Biochemist: What surface does this minibinder cover on Cmr5, the CRISPR Cmr subunit from Thermotoga?

The target sequence is: MGTCLEVMKMKTLSLELAKLAMNLVEEVEKDKRDDYLRDVKGLGSMIVQNGLMGTILFLKKKGKNKVVDHLGKMIEHLTLEDGIVERLMENEFLDARTYLKAQIAALECAKWLKRCGEVLLGGEENETT

The starting binder is: NKRAYAFAMLLVDVLQEYQKQGFDPDSAIDEVMDELEKLLDKDSYKEIKKEVEEYKEKGFKSDDDFDEFIEALKELLKRLSQ

Here is the predicted structure of the unmutated complex.
Amino acid sequence: MGTCLEVMKMKTLSLELAKLAMNLVEEVEKDKRDDYLRDVKGLGSMIVQNGLMGTILFLKKKGKNKVVDHLGKMIEHLTLEDGIVERLMENEFLDARTYLKAQIAALECAKWLKRCGEVLLGGEENETT
Amino acid sequence: NKRAYAFAMLLVDVLQEYQKQGFDPDSAIDEVMDELEKLLDKDSYKEIKKEVEEYKEKGFKSDDDFDEFIEALKELLKRLSQ
Repeated sequence: MGTCLEVMKMKTLSLELAKLAMNLVEEVEKDKRDDYLRDVKGLGSMIVQNGLMGTILFLKKKGKNKVVDHLGKMIEHLTLEDGIVERLMENEFLDARTYLKAQIAALECAKWLKRCGEVLLGGEENETT
Repeated sequence: NKRAYAFAMLLVDVLQEYQKQGFDPDSAIDEVMDELEKLLDKDSYKEIKKEVEEYKEKGFKSDDDFDEFIEALKELLKRLSQ
């Protein structure tokens, strides 16, 4: 029975996402951090309003490649499936189960990217003056 | 260093997520404290551990008590990071 292991997986998922988000946000170049922070603050709302596919295609159109890349890496970590965001960008078919898993994962990932961005980058935004 | 304390702040958010998911507060606190011990220097960890133990002795009678605890940890981390 994997009940104890399942509980540990739930706890470690939050911790693992926090660690991954930390590493990803640190990659953002200093001159791009204000825009990145703004983008990740709204990412969750965008996914709720437009769905994962609509969000990915919109971000791609606006040239927000770093945000799309980070979201994709975190979705892969959570779902254990490679290339989901890349397939969505190419309008590749995903079965309903895979797409639903990816969208649920994306909402959680967006939450951690926002939190991490606020902690690491938020003070810098407030220091513009 | 500043990175360590930024990540420590994120770990306090992990603790709040565990509470929202319905995990036992003591178990959730113990797990986050294990990560904080690996992350922070011994003196900073001891100060945080002392604060945690004070709140554990009071107990968590409501979500407001836990929210107060979370804010106290964040304020302590801010002070230690300076």

Structural biologist: It covers a mostly helical face, with target L15, A18, M22, W112 and C116 in the middle and the charged K11, K19, E26, K111 and R115 around them. The binder's first helix lies across it, with the following loop and second helix at one edge. Every structure and binding effect here is computed, not measured. Mutations always refer to the binder, and each variant is compared with the reference, the best design so far.

Biochemist: What does A6K do in the first helix?

Structural biologist: It is expected to enhance affinity, and becomes the reference. Alanine only grazes the target, whereas lysine packs against target V119 and L120, probably using the hydrocarbon part of its long side chain. Binder F7 and L10 also gain contact with that L120.

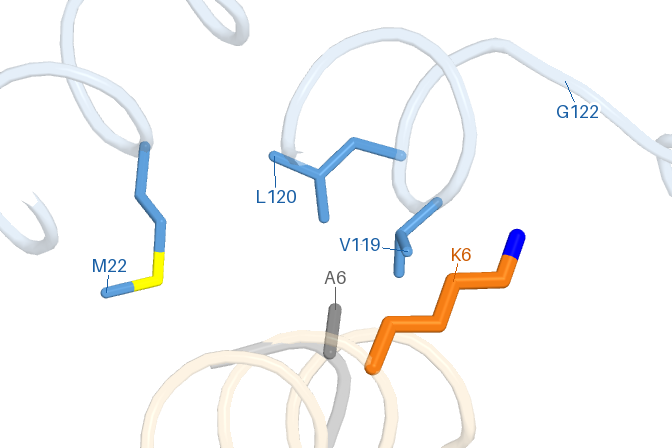
A6K near target M22, V119, L120 and G122, with the old side chain gray, the new one orange and target residues blue. Each close-up shows one of several predicted models, with close polar atoms joined by dashes; some don't hold up in repeat predictions, and the text doesn't count them.

Biochemist: And L11K/F23Y, in the first helix and the loop after it?

Structural biologist: Predicted affinity is far lower, and no reliable complex emerges. In the reference, binder L11 rests on target M22, and binder F23 on target V7 and K11. Both mutations add polarity to nonpolar contacts, so either could be responsible.

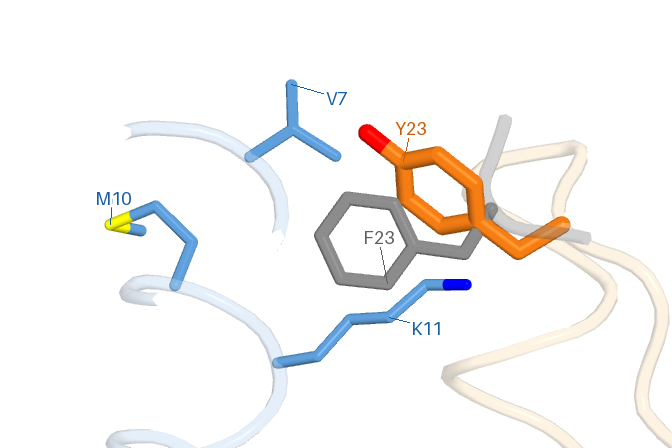
F23Y with target V7, M10 and K11.

Biochemist: How does K6R/D13E/Y18K/F23M fare?

Structural biologist: Predicted binding is reduced. Arginine only brushes target V119 and L120, glutamate loses the aspartate's contact with target W112, and lysine gives up the tyrosine's hydrogen bond to the target K11 backbone. Methionine finds no lasting partner. The loosening is too widespread to blame on one mutation.

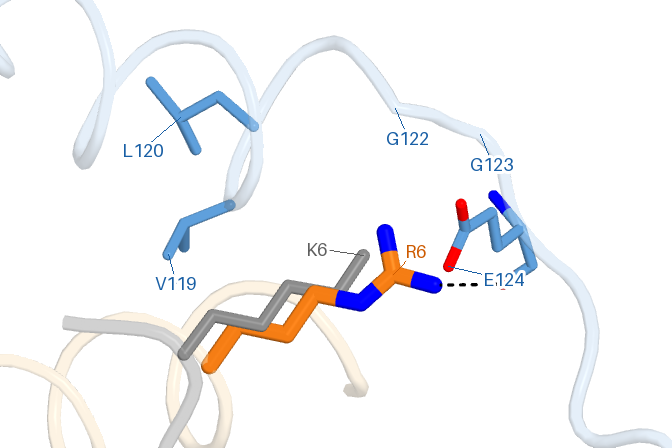
K6R with target V119, L120, G122, G123 and E124.

Biochemist: What about D13Y/E17M/F23W/S27M?

Structural biologist: That is computed to be strongly unfavorable. The tyrosine and tryptophan both find contacts, though the methionine at 27 does not. The one at 17 still touches target W112 but cannot make the glutamate's salt bridges to target K111 and R115, a plausible part of the cost.

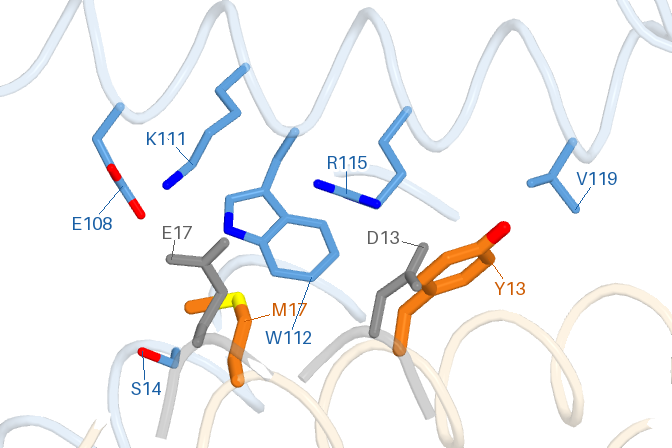
E17M and D13Y with target S14, E108, K111, W112, R115 and V119.

Biochemist: Next is E17I/Q21M/E35Q, spanning the first two helices.

Structural biologist: Predicted affinity falls sharply, and the binder's placement becomes uncertain. The new side chains cannot keep the salt bridges from binder E17 to target K111 and R115, or from binder E35 to target K19. Binder Q21 also hydrogen-bonds to target S14, a role methionine suits poorly.

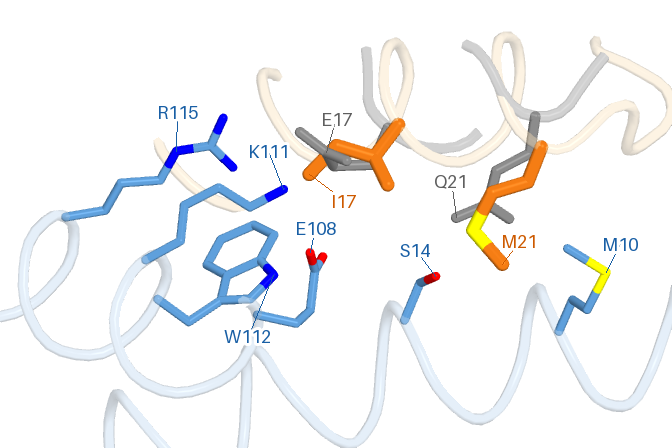
E17I and Q21M, laid onto the earlier design's pose, with target M10, S14, E108, K111, W112 and R115.

Biochemist: What happens with L11M/Y18R?

Structural biologist: The pair is expected to reduce affinity. Methionine keeps target M22 and adds L15. Arginine retains the hydrogen bond to the target K11 backbone, but loses the tyrosine's packing on target S14, and binder Q21 loses its hydrogen bond there. Those losses may outweigh the gain.

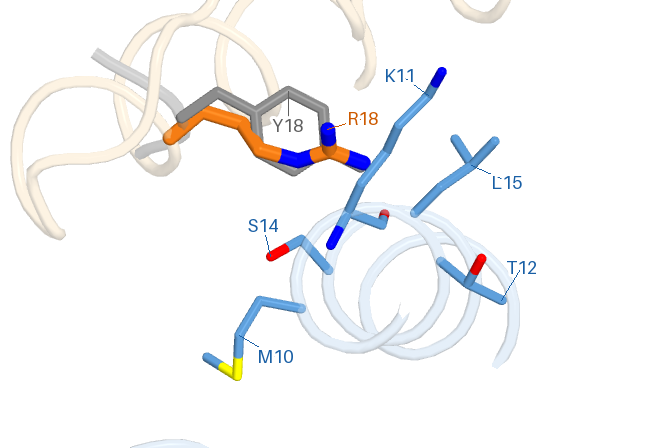
Y18R with target M10, K11, T12, S14 and L15.

Biochemist: And K6W/L11M/V14I/E35P?

Structural biologist: Predicted binding is greatly reduced, with no dependable model of the complex. Proline removes the salt bridge to target K19 and may distort the binder's second helix. Binder V14 sits against target L15 and W112, where isoleucine might be crowded, as might tryptophan at 6. These remain guesses.

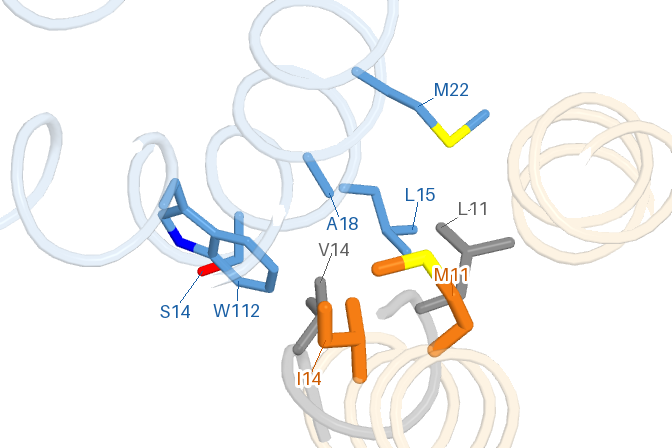
V14I and L11M with target S14, L15, A18, M22 and W112.

Biochemist: What comes of K6E/L10P, both in the first helix?

Structural biologist: They are computed to be highly unfavorable, leaving no credible binding mode. Binder L10 normally nestles among target M22, R115, C116, V119 and L120. Proline lacks the backbone NH that a helix needs, so it probably disrupts this central contact, obscuring any effect of the charge reversal at 6.

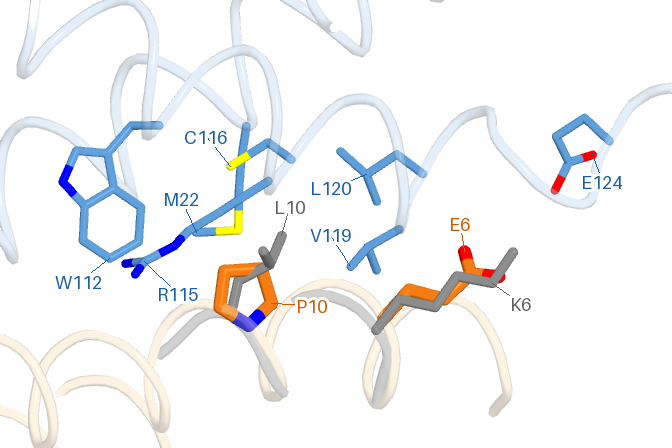
L10P and K6E with target M22, W112, R115, C116, V119, L120 and E124.

Biochemist: What does R3E do alone, near the start of that helix?

Structural biologist: Predicted affinity is much lower, and the complex cannot be modelled with confidence. The arginine forms a salt bridge with target E26, so glutamate presumably turns attraction into repulsion.

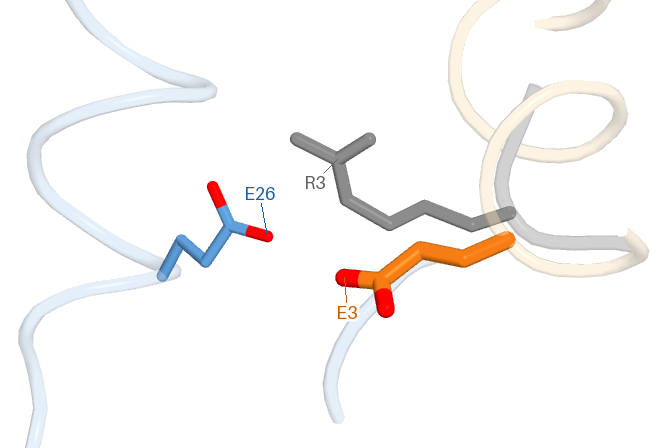
R3E with target E26.

Biochemist: How about K6A/F23G?

Structural biologist: This is expected to reduce affinity severely, and the docking is unreliable. Alanine gives up the packing on target V119 and L120, but the starting design docks with alanine there. That points to glycine, which removes the ring lying against target V7 and K11 and may loosen the binder's loop.

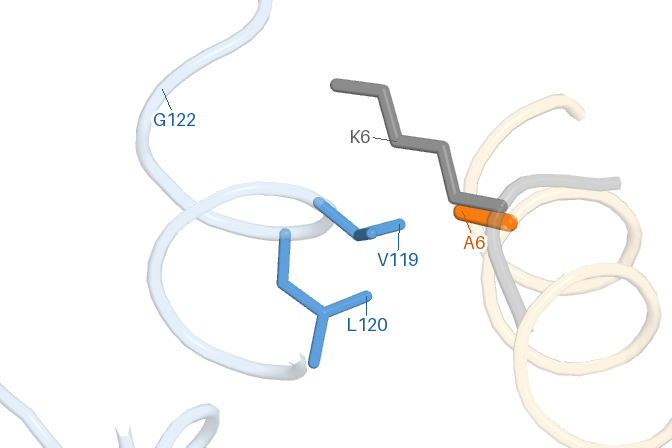
K6A with target V119, L120 and G122.

Biochemist: And L10E/E35R?

Structural biologist: Predicted binding is drastically reduced, again without a trustworthy complex. Glutamate would put a charge into the largely nonpolar patch around target M22, C116 and V119, while arginine would face target K19 with a like charge. Either could be costly.

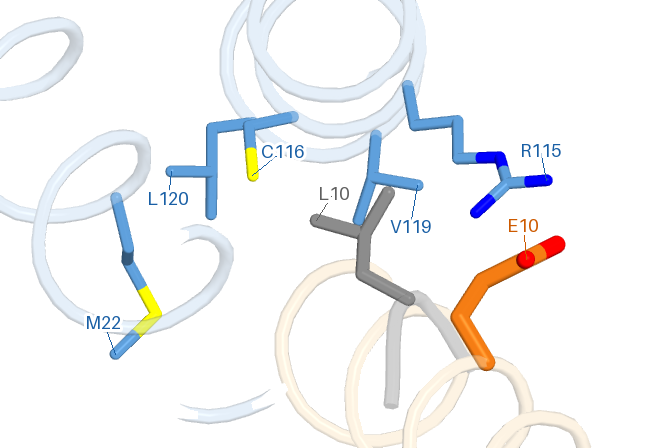
L10E with target M22, R115, C116, V119 and L120.

Biochemist: What is the result for F7K/L10V/Y18D/D64E?

Structural biologist: Predicted affinity is much higher, making this the reference. Lysine keeps the phenylalanine's contact with target M22 and adds a salt bridge to target E26, which binder R3 no longer pairs with. The smaller valine still packs against target M22, C116 and V119. Aspartate trades the tyrosine's contacts for a hydrogen bond to target T12, while position 64, in the fourth helix, has no lasting target contact. The new polar pairings plausibly help, but no mutation is isolated.

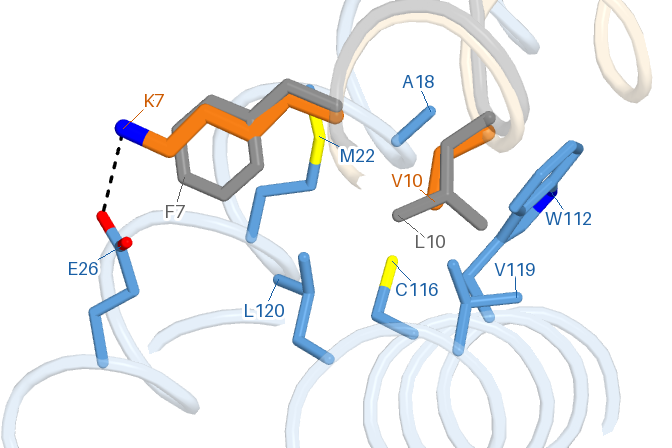
L10V and F7K with target A18, M22, E26, W112, C116, V119 and L120.

Biochemist: What about D13L/D34E, one in each of the first two helices?

Structural biologist: Predicted binding is improved, and both mutations are carried forward. Leucine gives up the aspartate's contact with target R115 and only skims W112 and V119, while position 34 stays out of contact. The benefit may be indirect, since binder E17 regains the bridge to target R115 that it lost in the previous variant, and binder M9 now meets target V119.

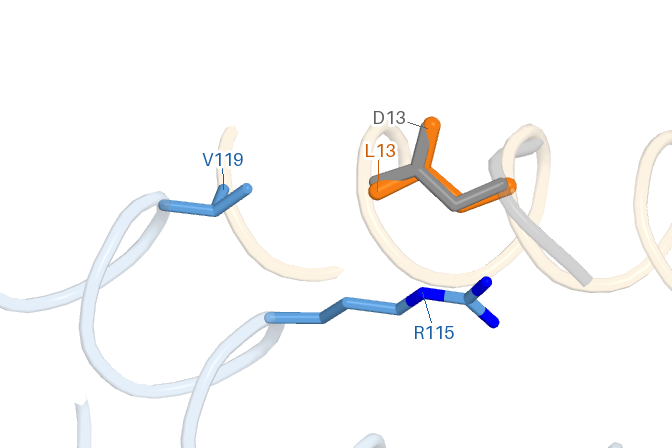
D13L with target R115 and V119.

Biochemist: How does K7Q/V10S/E17H/F23Y compare?

Structural biologist: It is computed to be very unfavorable, with no convincing placement. Glutamine and histidine remove the charges that pair with target E26, K111 and R115, and serine puts a hydroxyl into the nonpolar center. The tyrosine alters a ring now resting on target T12. Their shares cannot be separated.

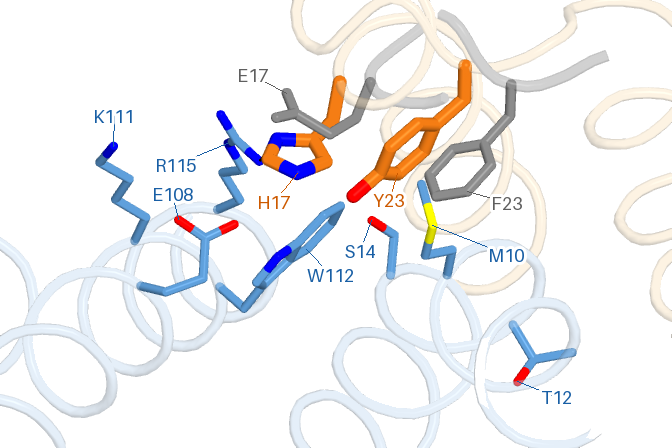
E17H and F23Y with target M10, T12, S14, E108, K111, W112 and R115.

Biochemist: And V10I/L11F/E17K/E31V?

Structural biologist: Predicted affinity drops steeply. Isoleucine adds target L120, and phenylalanine spreads over target L15, K19 and M22. However, lysine replaces the salt bridges at 17 with a like charge beside target R115, and valine loses the hydrogen bonds from binder E31 to the backbone of target K11 and T12. The extra packing apparently cannot compensate.

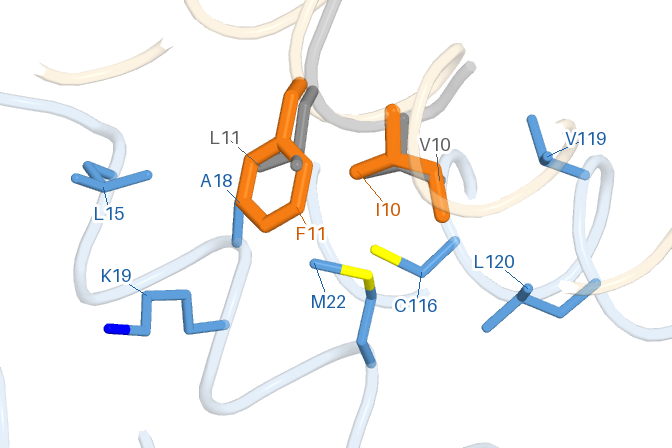
V10I and L11F with target L15, A18, K19, M22, C116, V119 and L120.

Biochemist: What do you see for R3M/L11Y/E57R?

Structural biologist: The combination is expected to enhance affinity, so it becomes the reference. Tyrosine covers target L15, K19 and M22, where leucine had only glancing contact. Methionine packs on target L120, giving up the arginine's backbone hydrogen bond there but also its like-charge approach to target R33. Position 57, in the third helix, makes no steady contact, so the other mutations are the likelier contributors.

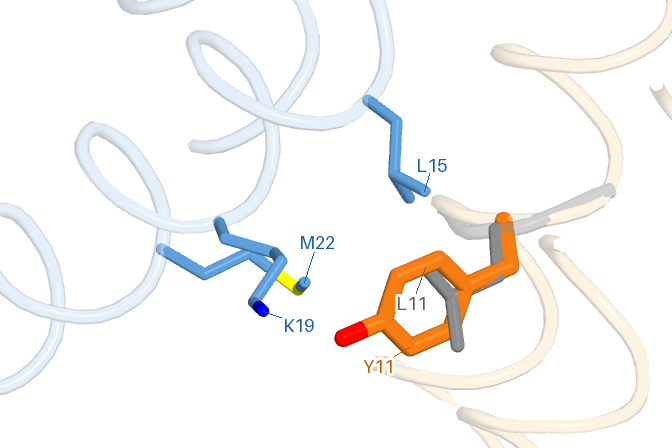
L11Y with target L15, K19 and M22.

Biochemist: What about K20E/K56Q/K61Y?

Structural biologist: Predicted binding is essentially unchanged, and the reference stands. Glutamate at 20 removes a like charge near target R115 but forms no lasting contact, and positions 56 and 61 do not engage the target. That repulsion seems to matter little.

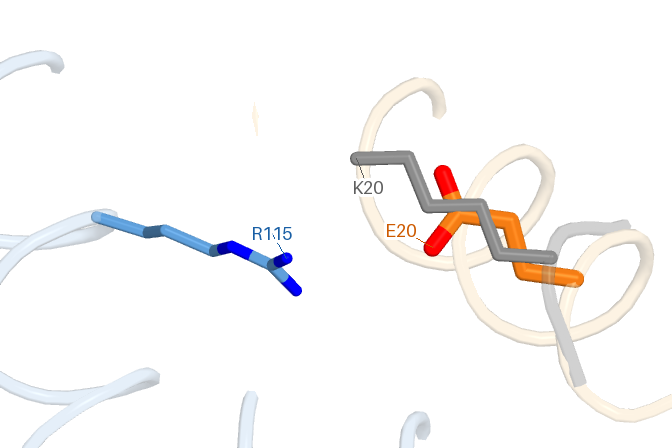
K20E with target R115.

Biochemist: And K7I/V10I/E31R/E35L?

Structural biologist: Predicted affinity is lower. The isoleucines keep target M22, and the one at 10 adds target L120, while arginine and leucine both lean on target L15. Gone are the salt bridges to target E26 and K19 and the backbone hydrogen bonds at target K11 and T12. Packing seems a poor substitute for those polar contacts.

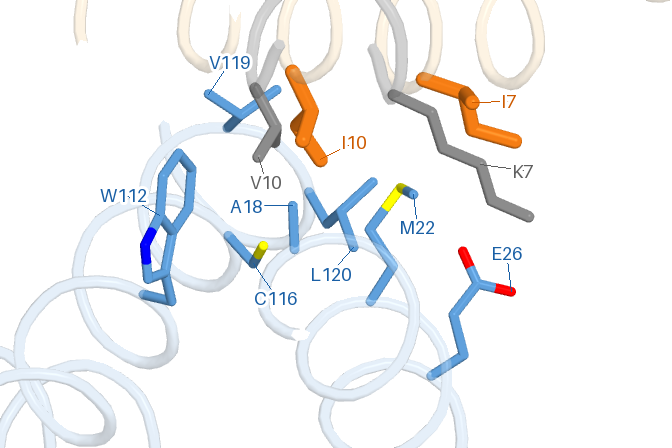
V10I and K7I with target A18, M22, E26, W112, C116, V119 and L120.

Biochemist: Which design comes out best overall?

Structural biologist: The one carrying R3M/A6K/F7K/L10V/L11Y/D13L/Y18D/D34E/E57R/D64E. Its predicted affinity is far higher than at the start, and its interface is modelled with confidence.

Its sequence is: NKMAYKKAMVYVLVLQEDQKQGFDPDSAIDEVMEELEKLLDKDSYKEIKKEVEEYKRKGFKSDEDFDEFIEALKELLKRLSQ

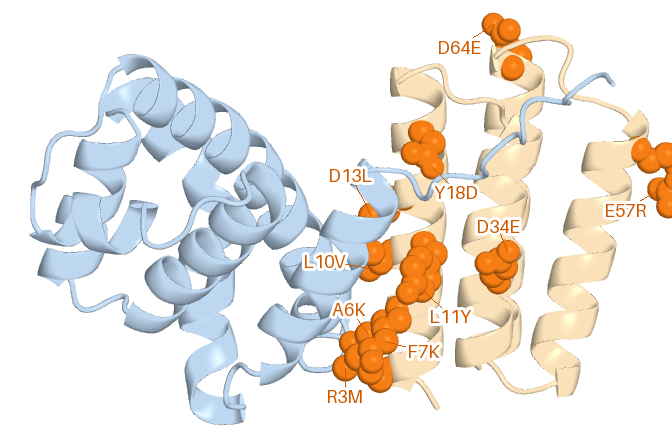
The final complex, with the target pale blue, the binder pale orange and side chains that differ from the start as orange spheres.

Biochemist: So what does this target want from a binder?

Structural biologist: The predictions favor a helix with a nonpolar center and well-matched polar edges. Binder V10 and V14 supply compact side chains against target M22, C116, V119, L15 and W112, and binder Y11 lays a ring across target L15, K19 and M22. Long side chains, binder M3 and K6, reach target L120, with K6 the only gain shown in isolation.

At the edges, they favor a positive charge at binder 7 for target E26, and glutamates at 17 for target K111 and R115 and at 35 for target K19. Binder D18 and E31 provide hydrogen bonds around the target's K11 and T12 loop, beside binder F23.

They disfavor an acid at 3, proline in the contacting helices, polar residues at 10, and trading salt bridges for extra packing. Every variant replacing binder E17, F23, E31 or E35 has lower predicted affinity, although each also carries other mutations.